# Fitting an antibody to a DUF2237 protein

How do you grip a surface where aromatic rings sit among charged side chains, many of them on loops? A binder has to cover the greasy parts without leaving the polar ones stranded. That is the problem this bacterial DUF2237 domain-containing protein poses for our antibody Fv.

Here is the target: MIKNILGTELLACSYDPMTGAFRDGFCKYSDLDPGLHIVAAKVTEGFLEWNKARGNDLVSPKPQWSFPGLKPGDWWCICMGVWLKSKEAGHPLHLRLESCNEKMLEYVSLETLKAWEYKE

And here is the starting antibody: VH: EVQLLESGGGVVQPGGSLRLSCAASGFSIRLESMNWVRQAPGRGLEWVSAILPSRGNTYYADSVKGRFTISRDNSKNTLYLQMNSLRAEDTAVYYCAKDTDSGLGFDRDNKFSYWGQGTLVTVSS VL: DIVMTQSPLSLPVTPGEPASISCRSSQSLLPLPPFNLLDWYLQKPGQSPQLLIYLASNRASGVPDRFSGSGSGTDFTLKISRVEAEDVGVYYCMQGGQFPFTFGQGTRLEIK

A model of the two together, with the target as the first chain:
């Protein structure tokens, strides 16, 4: 059983857009995923613009990689490092905790992660 | 600016040991997959070892397994390769290489976007 | 281990002419669809390797658009539409689809 940061079963982050390193909707860990796409986060306009300005265009579709392009409000399995950098840069993203992979706990305390839980 | 600077190479007898260092700047190695790649004189490239961001996840080529240990010190932002029981066939320029950077921001690549200048290890009797 | 086989190993080219380098893997590099985990590197004389193409077809930052990559599964191609003197060096393909990562033997491109 793959666990989330809460110690329960990892739930899907999003099927639309279809996210995850395996494009199966889940923020799964893989040793072959150097970006650590383990963070289930809700993207914002600020985050997308910040990334585009730093050379990381997350808005434009990339069909050759089954990447649909992201819009504000989409849920996506974000790189661990990108989530941390964007938070430090003033563009933090809220989290879907049950879909955040337990591996995140190697980098950030559970208390900190819970503080960023997305709430309607 | 991303920079990688290897050091610690030199001449050593067979059976000896060396520790290579790769000082990183412009990024934090804490969240990156880091690799050692070597090139024997006049030969092609050979991947040697990787250390992944997840604790305890290290990988080695069969030719070095049991003799080499990859590690990092996140507080010093430095990657290491401890090389023991060195053999003549370990003679090479050793590069450290960083996977991924802020290009397109996609999921899966194990590309070596940045390389150091290399450090020469010579194992001779 | 996945064996990467490059062809040709030596490639003399007249400046201004196209060049093409083949890389074939012993196993499919698409076990993690949609990604072909195949990169191309150039090592110019006296320099460290530099990334040219990643995920089979994406140019790295600063790489001229005369370089293009294509292919899927086991068969991959690097093309240079018009070879320039600065393109001299050894070209390597590498698979990143499973450990240990492996390189092709290299293709030495030279101006004839």
């Amino acid at each position: 059983m793959i666990k989330n940061i809460l110690g329960t079963e990892l739930l899907a982050c999003s099927y639309d857009p279809m996210t995850g390193a395996f494009r199966d909707g889940f923020c799964k860990y893989s040793d072959l995923d150097p970006g650590l796409h383990i963070v289930a986060a809700k993207v914002t306009e600020g985050f997308l613009e910040w990334n585009k300005a730093r050379g990381n265009d997350l808005v434009s579709p990339k069909p050759q990689w089954s990447f649909p392009g992201l819009k504000p409000g989409d849920w996506w399995c974000i790189c661990m490092g990108v989530w941390l950098k964007s938070k430090e840069a003033g563009h933090p993203l809220h989290l879907r905790l049950e879909s955040c992979n337990e591996k995140m706990l190697e980098y950030v305390s559970l208390e900190t992660l819970k503080a960023w839980e997305y709430k309607e | 600016e991303v920079q990688l600077l290897e050091s610690g190479g030199g001449v050593v007898q067979p059976g000896g040991s060396l520790r290579l260092s790769c000082a990183a700047s412009g990024f934090s190695i804490r969240l990156e997959s880091m690799n050692w790649v070597r090139q024997a004189p006049g030969r092609g490239l050979e991947w040697v070892s990787a250390i992944l961001p997840s604790r305890g996840n290290t990988y080695y080529a069969d030719s070095v397994k049991g003799r080499f240990t990859i590690s990092r010190d996140n507080s010093k932002n430095t990657l290491y390769l401890q090389m023991n029981s060195l053999r003549a066939e370990d003679t090479a320029v050793y590069y450290c290489a960083k996977d991924t950077d802020s290009g397109l921001g996609f999921d899966r690549d194990n590309k070596f976007s940045y390389w150091g200048q290399g450090t020469l290890v010579t194992v001779s009797s | 281990d996945i064996v990467m086989t490059q062809s040709p190993l030596s490639l003399p080219v007249t400046p201004g002419e196209p060049a093409s380098i083949s890389c074939r893997s012993s196993q499919s590099l698409l076990p993690l669809p949609p990604f072909n985990l195949l990169d191309w590197y150039l090592q110019k004389p006296g320099q460290s390797p530099q990334l040219l193409i990643y995920l089979a077809s994406n140019r790295a930052s600063g790489v001229p658009d005369r370089f293009s990559g294509s292919g899927s599964g086991t068969d991959f191609t690097l093309k240079i539409s018009r070879v320039e003197a600065e393109d001299v060096g050894v070209y390597y393909c590498m698979q990143g689809g499973q450990f240990p990562f492996t390189f092709g033997q290299g293709t030495r491109l030279e101006i004839k």

Every structure you will meet is predicted, and every verdict on binding is computed from those models rather than measured. Residues are numbered sequentially along each chain, and each design is built on the best so far, the incumbent.

## Light-chain leucine 32 to arginine

We begin in CDR-L1, changing leucine 32 to arginine, and predicted affinity rises. The leucine rests against target Phe22, whereas the arginine finds no steady partner in this model, so contacts do not explain the gain. Perhaps the position is exposed enough to prefer a charged tip. We keep the arginine.

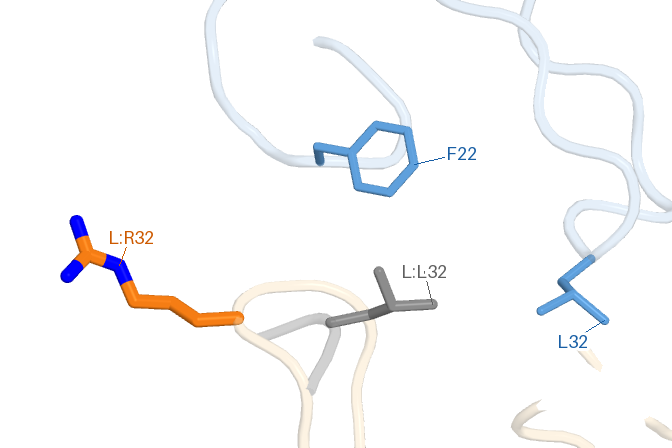
Light-chain leucine 32 (gray) to arginine (orange), with target Phe22 and Leu32 (blue). Here and below, any dashes link polar atoms that lie close in one sampled model; the description keeps to bonds found in a majority of the models.

## Heavy-chain glycine 105 to serine

In CDR-H3, glycine 105 to serine is computed to be favorable. The glycine only grazes target Asn56; the serine makes backbone hydrogen bonds to target His37 and Trp76 and lies against Leu58. Contacts also shift elsewhere: heavy-chain Ser54 gains a hydrogen bond to target Lys103, while heavy-chain Pro53 leaves target Tyr107. The benefit may therefore reflect a broader reseating of the loops. This becomes the incumbent.

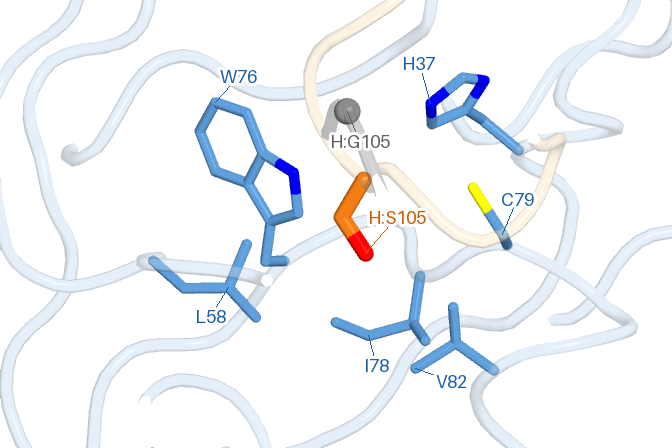
Heavy-chain glycine 105 to serine, with the old binder overlaid on the new pose near target His37, Leu58 and Trp76.

## Heavy-chain serine 33 to phenylalanine

Changing serine 33 to phenylalanine in CDR-H1 gives a poorer predicted binder. The ring packs against target Pro34, which serine hardly reaches, and heavy-chain Asp101 gains salt bridges to target Arg54 and Lys85. But the recently acquired contacts with target Lys103 and Leu58 disappear, suggesting that the bulk displaces neighboring loops. Serine stays.

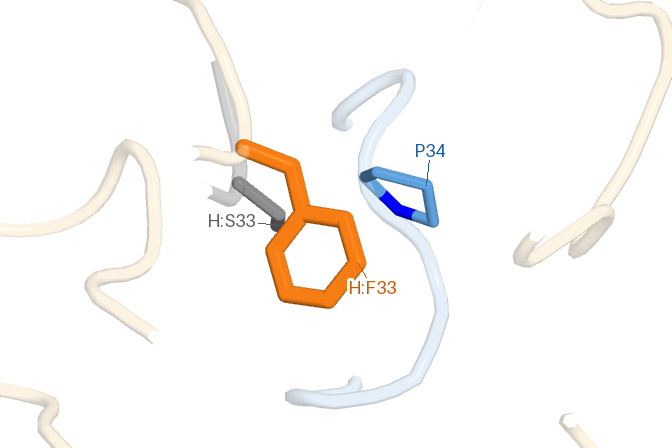
Heavy-chain serine 33 to phenylalanine, beside target Pro34.

## Heavy-chain serine 102 to glycine, aspartate 107 to threonine and arginine 108 to tyrosine; light-chain tyrosine 54 to glutamate

This design combines serine 102 to glycine, aspartate 107 to threonine and arginine 108 to tyrosine in CDR-H3 with tyrosine 54 to glutamate in the light-chain framework. Predicted affinity rises.

Heavy-chain Tyr108 keeps the arginine's contacts with target Phe22 and Asp33 and trades Ala21 for Leu32, plausible company for a ring. Heavy-chain Thr107 only brushes target Trp65, where the aspartate packs, and position 102 touches the target lightly either way. Light-chain residue 54 stays against Trp65. Elsewhere, heavy-chain Asp101 gains a salt bridge to target Lys85, while heavy-chain Ser105 loses target Leu58 and Trp76. We cannot credit any single edit, and all four go forward.

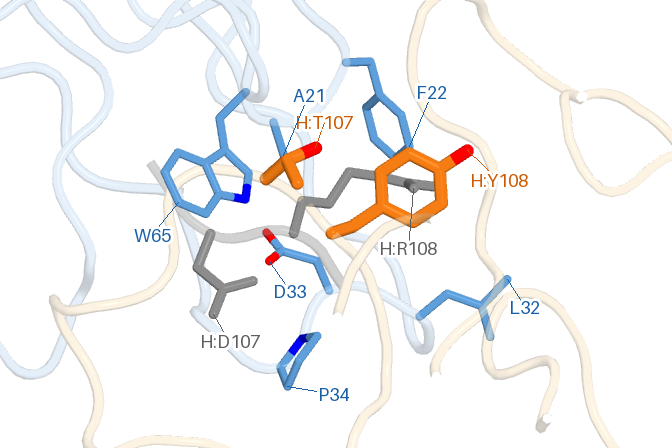
Heavy-chain arginine 108 to tyrosine and aspartate 107 to threonine, with target Phe22, Leu32, Asp33 and Trp65.

## Heavy-chain asparagine 110 to leucine

With asparagine 110 to leucine in CDR-H3, predicted affinity falls. Both side chains lie against target Pro34, but only asparagine hydrogen-bonds to the backbone of target Leu32. Light-chain Phe99 also loses contact with target Asp31. The amide's bond seems worth more than extra hydrocarbon, and we keep it.

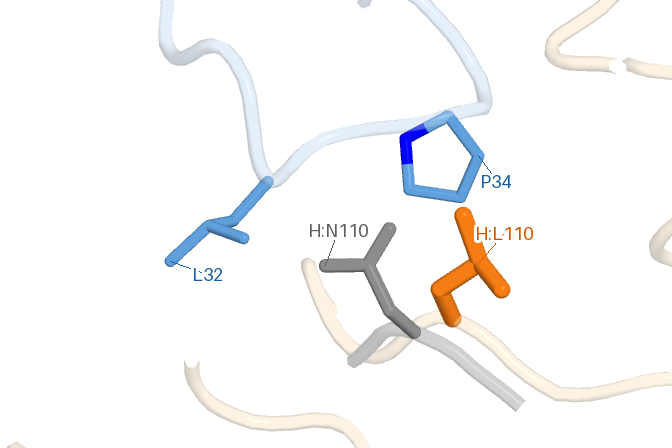
Heavy-chain asparagine 110 to leucine, with target Leu32 and Pro34.

## Heavy-chain serine 54 to valine

Over in CDR-H2, serine 54 to valine is computed to be strongly unfavorable. Serine hydrogen-bonds to target Glu106. Valine gives that up, touches target Tyr29, Leu36, Lys103 and Tyr107, and makes a backbone hydrogen bond to Tyr107. Notice that more contacts need not mean a better fit: a small hydroxyl probably suits these charged neighbors better than a branched hydrocarbon. The incumbent stands.

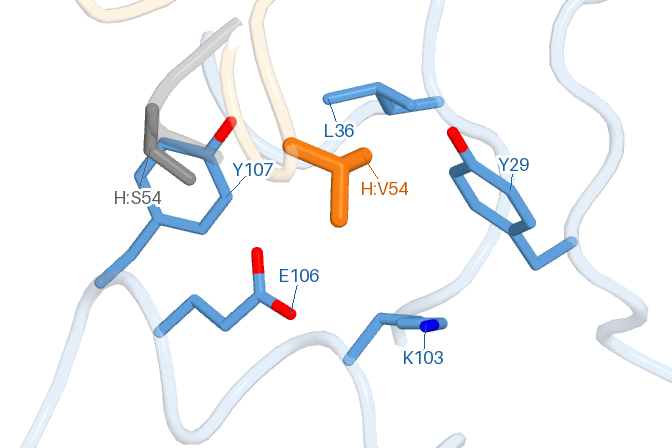
Heavy-chain serine 54 to valine, with the old binder overlaid on the new pose near target Tyr29, Lys103, Glu106 and Tyr107.

## Heavy-chain leucine 52 to asparagine

In the same loop, leucine 52 to asparagine makes a poorer predicted binder. Leucine packs against target Asp31, while asparagine hydrogen-bonds to that residue's backbone. The new bond may not repay the lost packing and the cost of stripping water from an amide. We set this edit aside.

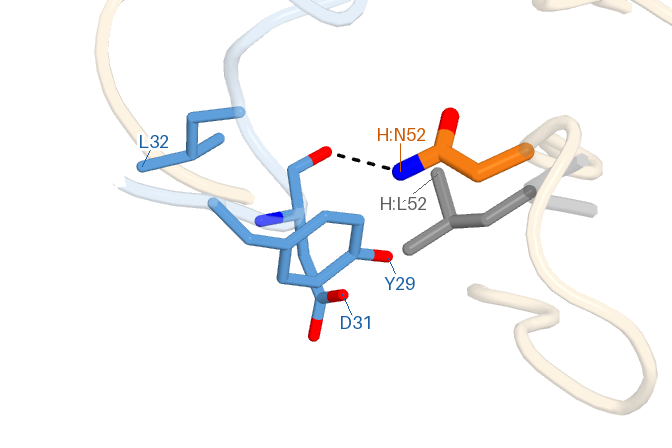
Heavy-chain leucine 52 to asparagine, near target Tyr29, Asp31 and Leu32.

## Light-chain arginine 32 to phenylalanine

Back in CDR-L1, we change arginine 32 to phenylalanine, and predicted affinity falls. In the current incumbent the arginine does lie against target Phe22. So does the ring, but heavy-chain Tyr108 loses target Leu32. Arginine has now outdone two hydrophobic residues, consistent with a partly exposed position, and it stays.

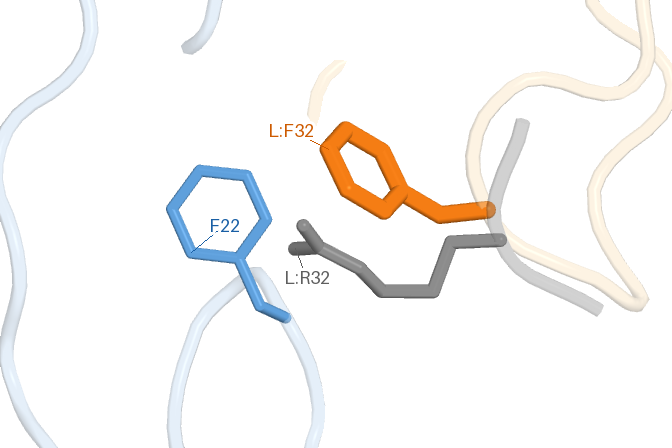
Light-chain arginine 32 to phenylalanine, beside target Phe22.

## Heavy-chain serine 105 to phenylalanine

Serine 105 to phenylalanine, in CDR-H3, is computed to be unfavorable. The backbone hydrogen bond to target His37 gives way to glancing contacts with His37 and Trp65. Next door, heavy-chain Phe106 loses its backbone bond to target Arg23 and its packing against Lys62. The ring is probably too large for this loop arrangement, so we retain serine.

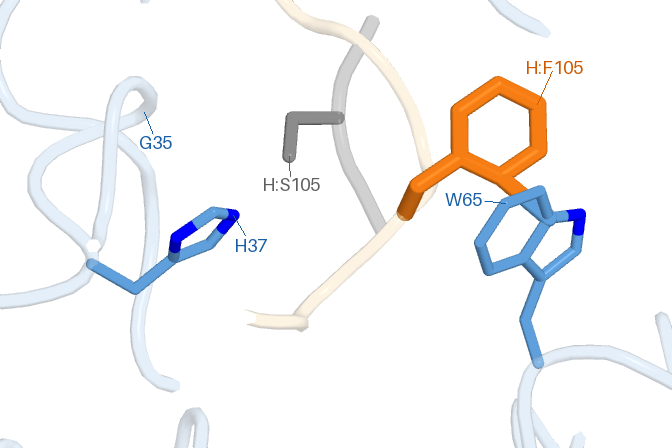
Heavy-chain serine 105 to phenylalanine, with target Gly35, His37 and Trp65.

## Heavy-chain arginine 55 to tyrosine

Changing arginine 55 to tyrosine in CDR-H2 leaves predicted affinity about level. Arginine only skims target Glu106, and tyrosine makes a backbone hydrogen bond to it. Meanwhile, heavy-chain Tyr108 loses target Leu32 and light-chain Phe35 loses target Ser66. These effects may cancel, and the incumbent remains.

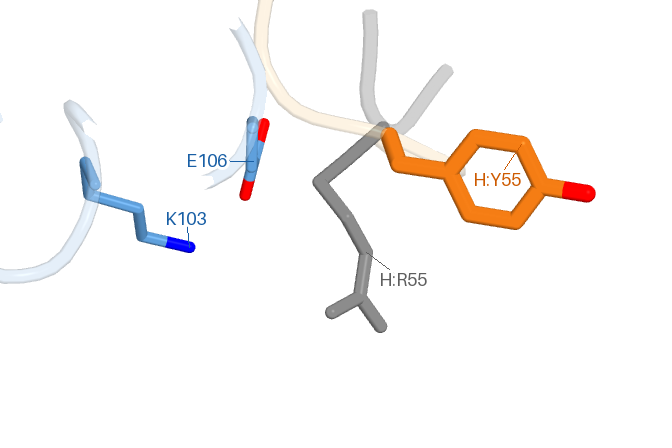
Heavy-chain arginine 55 to tyrosine, near target Lys103 and Glu106.

## Heavy-chain leucine 52 to valine

Leucine 52 to valine, also in CDR-H2, yields a better predicted binder. Valine preserves the packing against target Asp31, and heavy-chain Arg55 gains a salt bridge to target Glu106, although heavy-chain Tyr108 loses target Leu32 and light-chain Asn58 loses target Trp65. Taken with the asparagine result, this suggests a preference for something compact and nonpolar. Valine joins the incumbent.

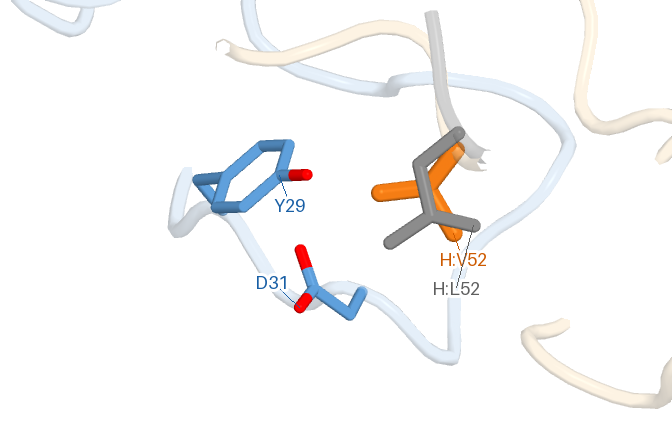
Heavy-chain leucine 52 to valine, with target Tyr29 and Asp31.

## Heavy-chain serine 33 to phenylalanine, revisited

On this newer background, serine 33 to phenylalanine makes predicted affinity fall sharply. Serine still just brushes target Pro34, but the variant cannot be placed reliably on the target, so we have no new contacts to interpret. Crowding remains a reasonable guess, and we keep serine.

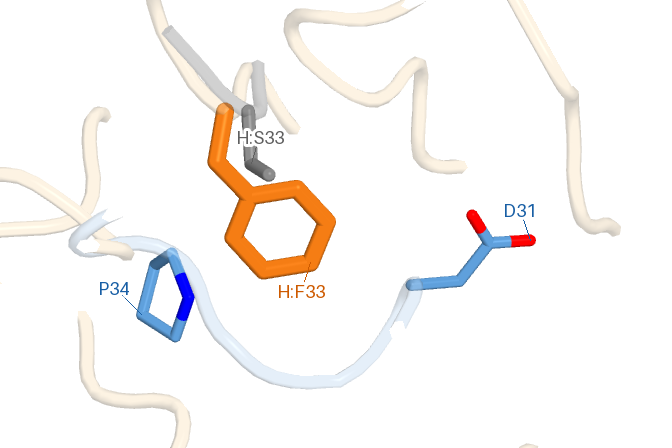
Heavy-chain serine 33 to phenylalanine, with the variant overlaid on the earlier design's pose near target Asp31 and Pro34.

## Heavy-chain asparagine 57 to serine

Asparagine 57 to serine in CDR-H2 is computed to be roughly neutral. A hydrogen bond to target Asp31 dwindles to a faint touch. Light-chain Asn58 regains target Trp65, while heavy-chain Asp99 leaves target Pro34. The bond appears dispensable, perhaps because Asp31 has other partners. The incumbent is unchanged.

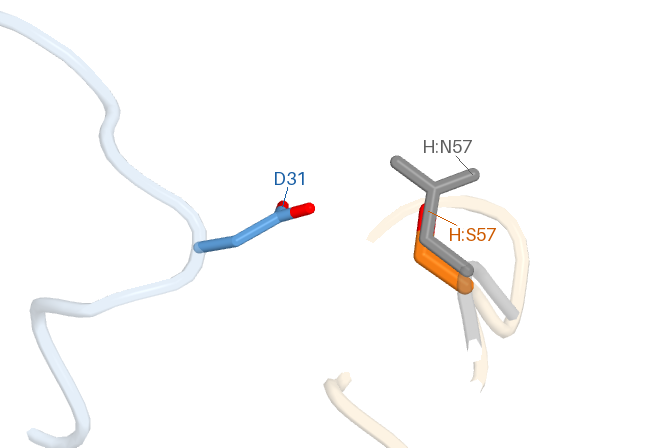
Heavy-chain asparagine 57 to serine, beside target Asp31.

## Heavy-chain arginine 55 to lysine

With arginine 55 to lysine, predicted affinity hardly moves. Lysine keeps the backbone hydrogen bond and packing with target Glu106. It loses the salt bridge, but also the close approach to positively charged target Lys103, so attraction and repulsion may offset. Light-chain Phe35 again loses target Ser66. We stay with arginine.

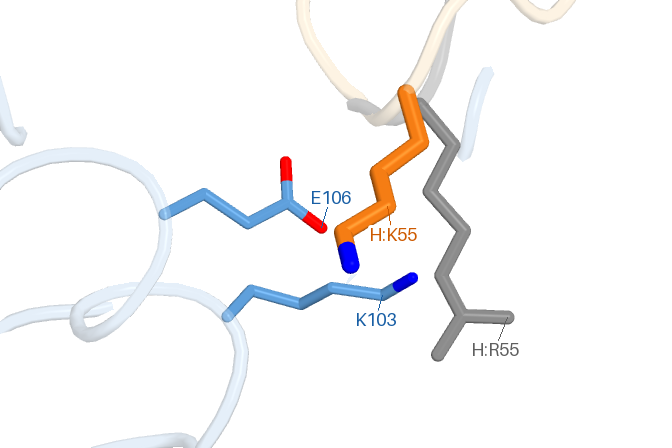
Heavy-chain arginine 55 to lysine, near target Lys103 and Glu106.

## The edits together

The best design overall is the one that introduces heavy-chain Val52. It also carries heavy-chain Gly102, Ser105, Thr107 and Tyr108, with light-chain Arg32 and Glu54. It is a far better predicted binder than the start, though its interface is modelled with only moderate confidence.

Here is its sequence: VH: EVQLLESGGGVVQPGGSLRLSCAASGFSIRLESMNWVRQAPGRGLEWVSAIVPSRGNTYYADSVKGRFTISRDNSKNTLYLQMNSLRAEDTAVYYCAKDTDGGLSFTYDNKFSYWGQGTLVTVSS VL: DIVMTQSPLSLPVTPGEPASISCRSSQSLLPRPPFNLLDWYLQKPGQSPQLLIELASNRASGVPDRFSGSGSGTDFTLKISRVEAEDVGVYYCMQGGQFPFTFGQGTRLEIK

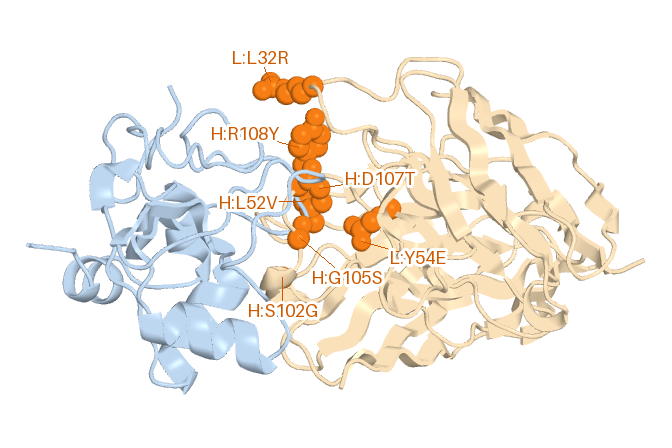
The final complex, with the target pale blue, the binder pale orange and the side chains that differ from the start as orange spheres.

So what does this target want? The predictions favor rings where there is hydrophobic surface to cover: heavy-chain Phe106 against target Leu58, Trp65 and Phe67, and light-chain Phe35 against Trp65. Heavy-chain Tyr108 covers target Phe22, and heavy-chain Asp101 pairs with target Lys85, though none of these four is tested alone.

The single edits point to small, well-placed side chains on the heavy chain: serine at 54 for target Lys103 and Glu106, serine at 105 for the backbone bond to target His37, asparagine at 110 for the backbone of target Leu32, and valine at 52 against target Asp31. Light-chain position 32 favors arginine over leucine or phenylalanine, while heavy-chain positions 55 and 57 tolerate the replacements tried. Above all, the predictions favor keeping bulky rings out of heavy-chain positions 33 and 105, and avoiding hydrocarbon in place of the hydrogen-bonding groups at 54 and 110.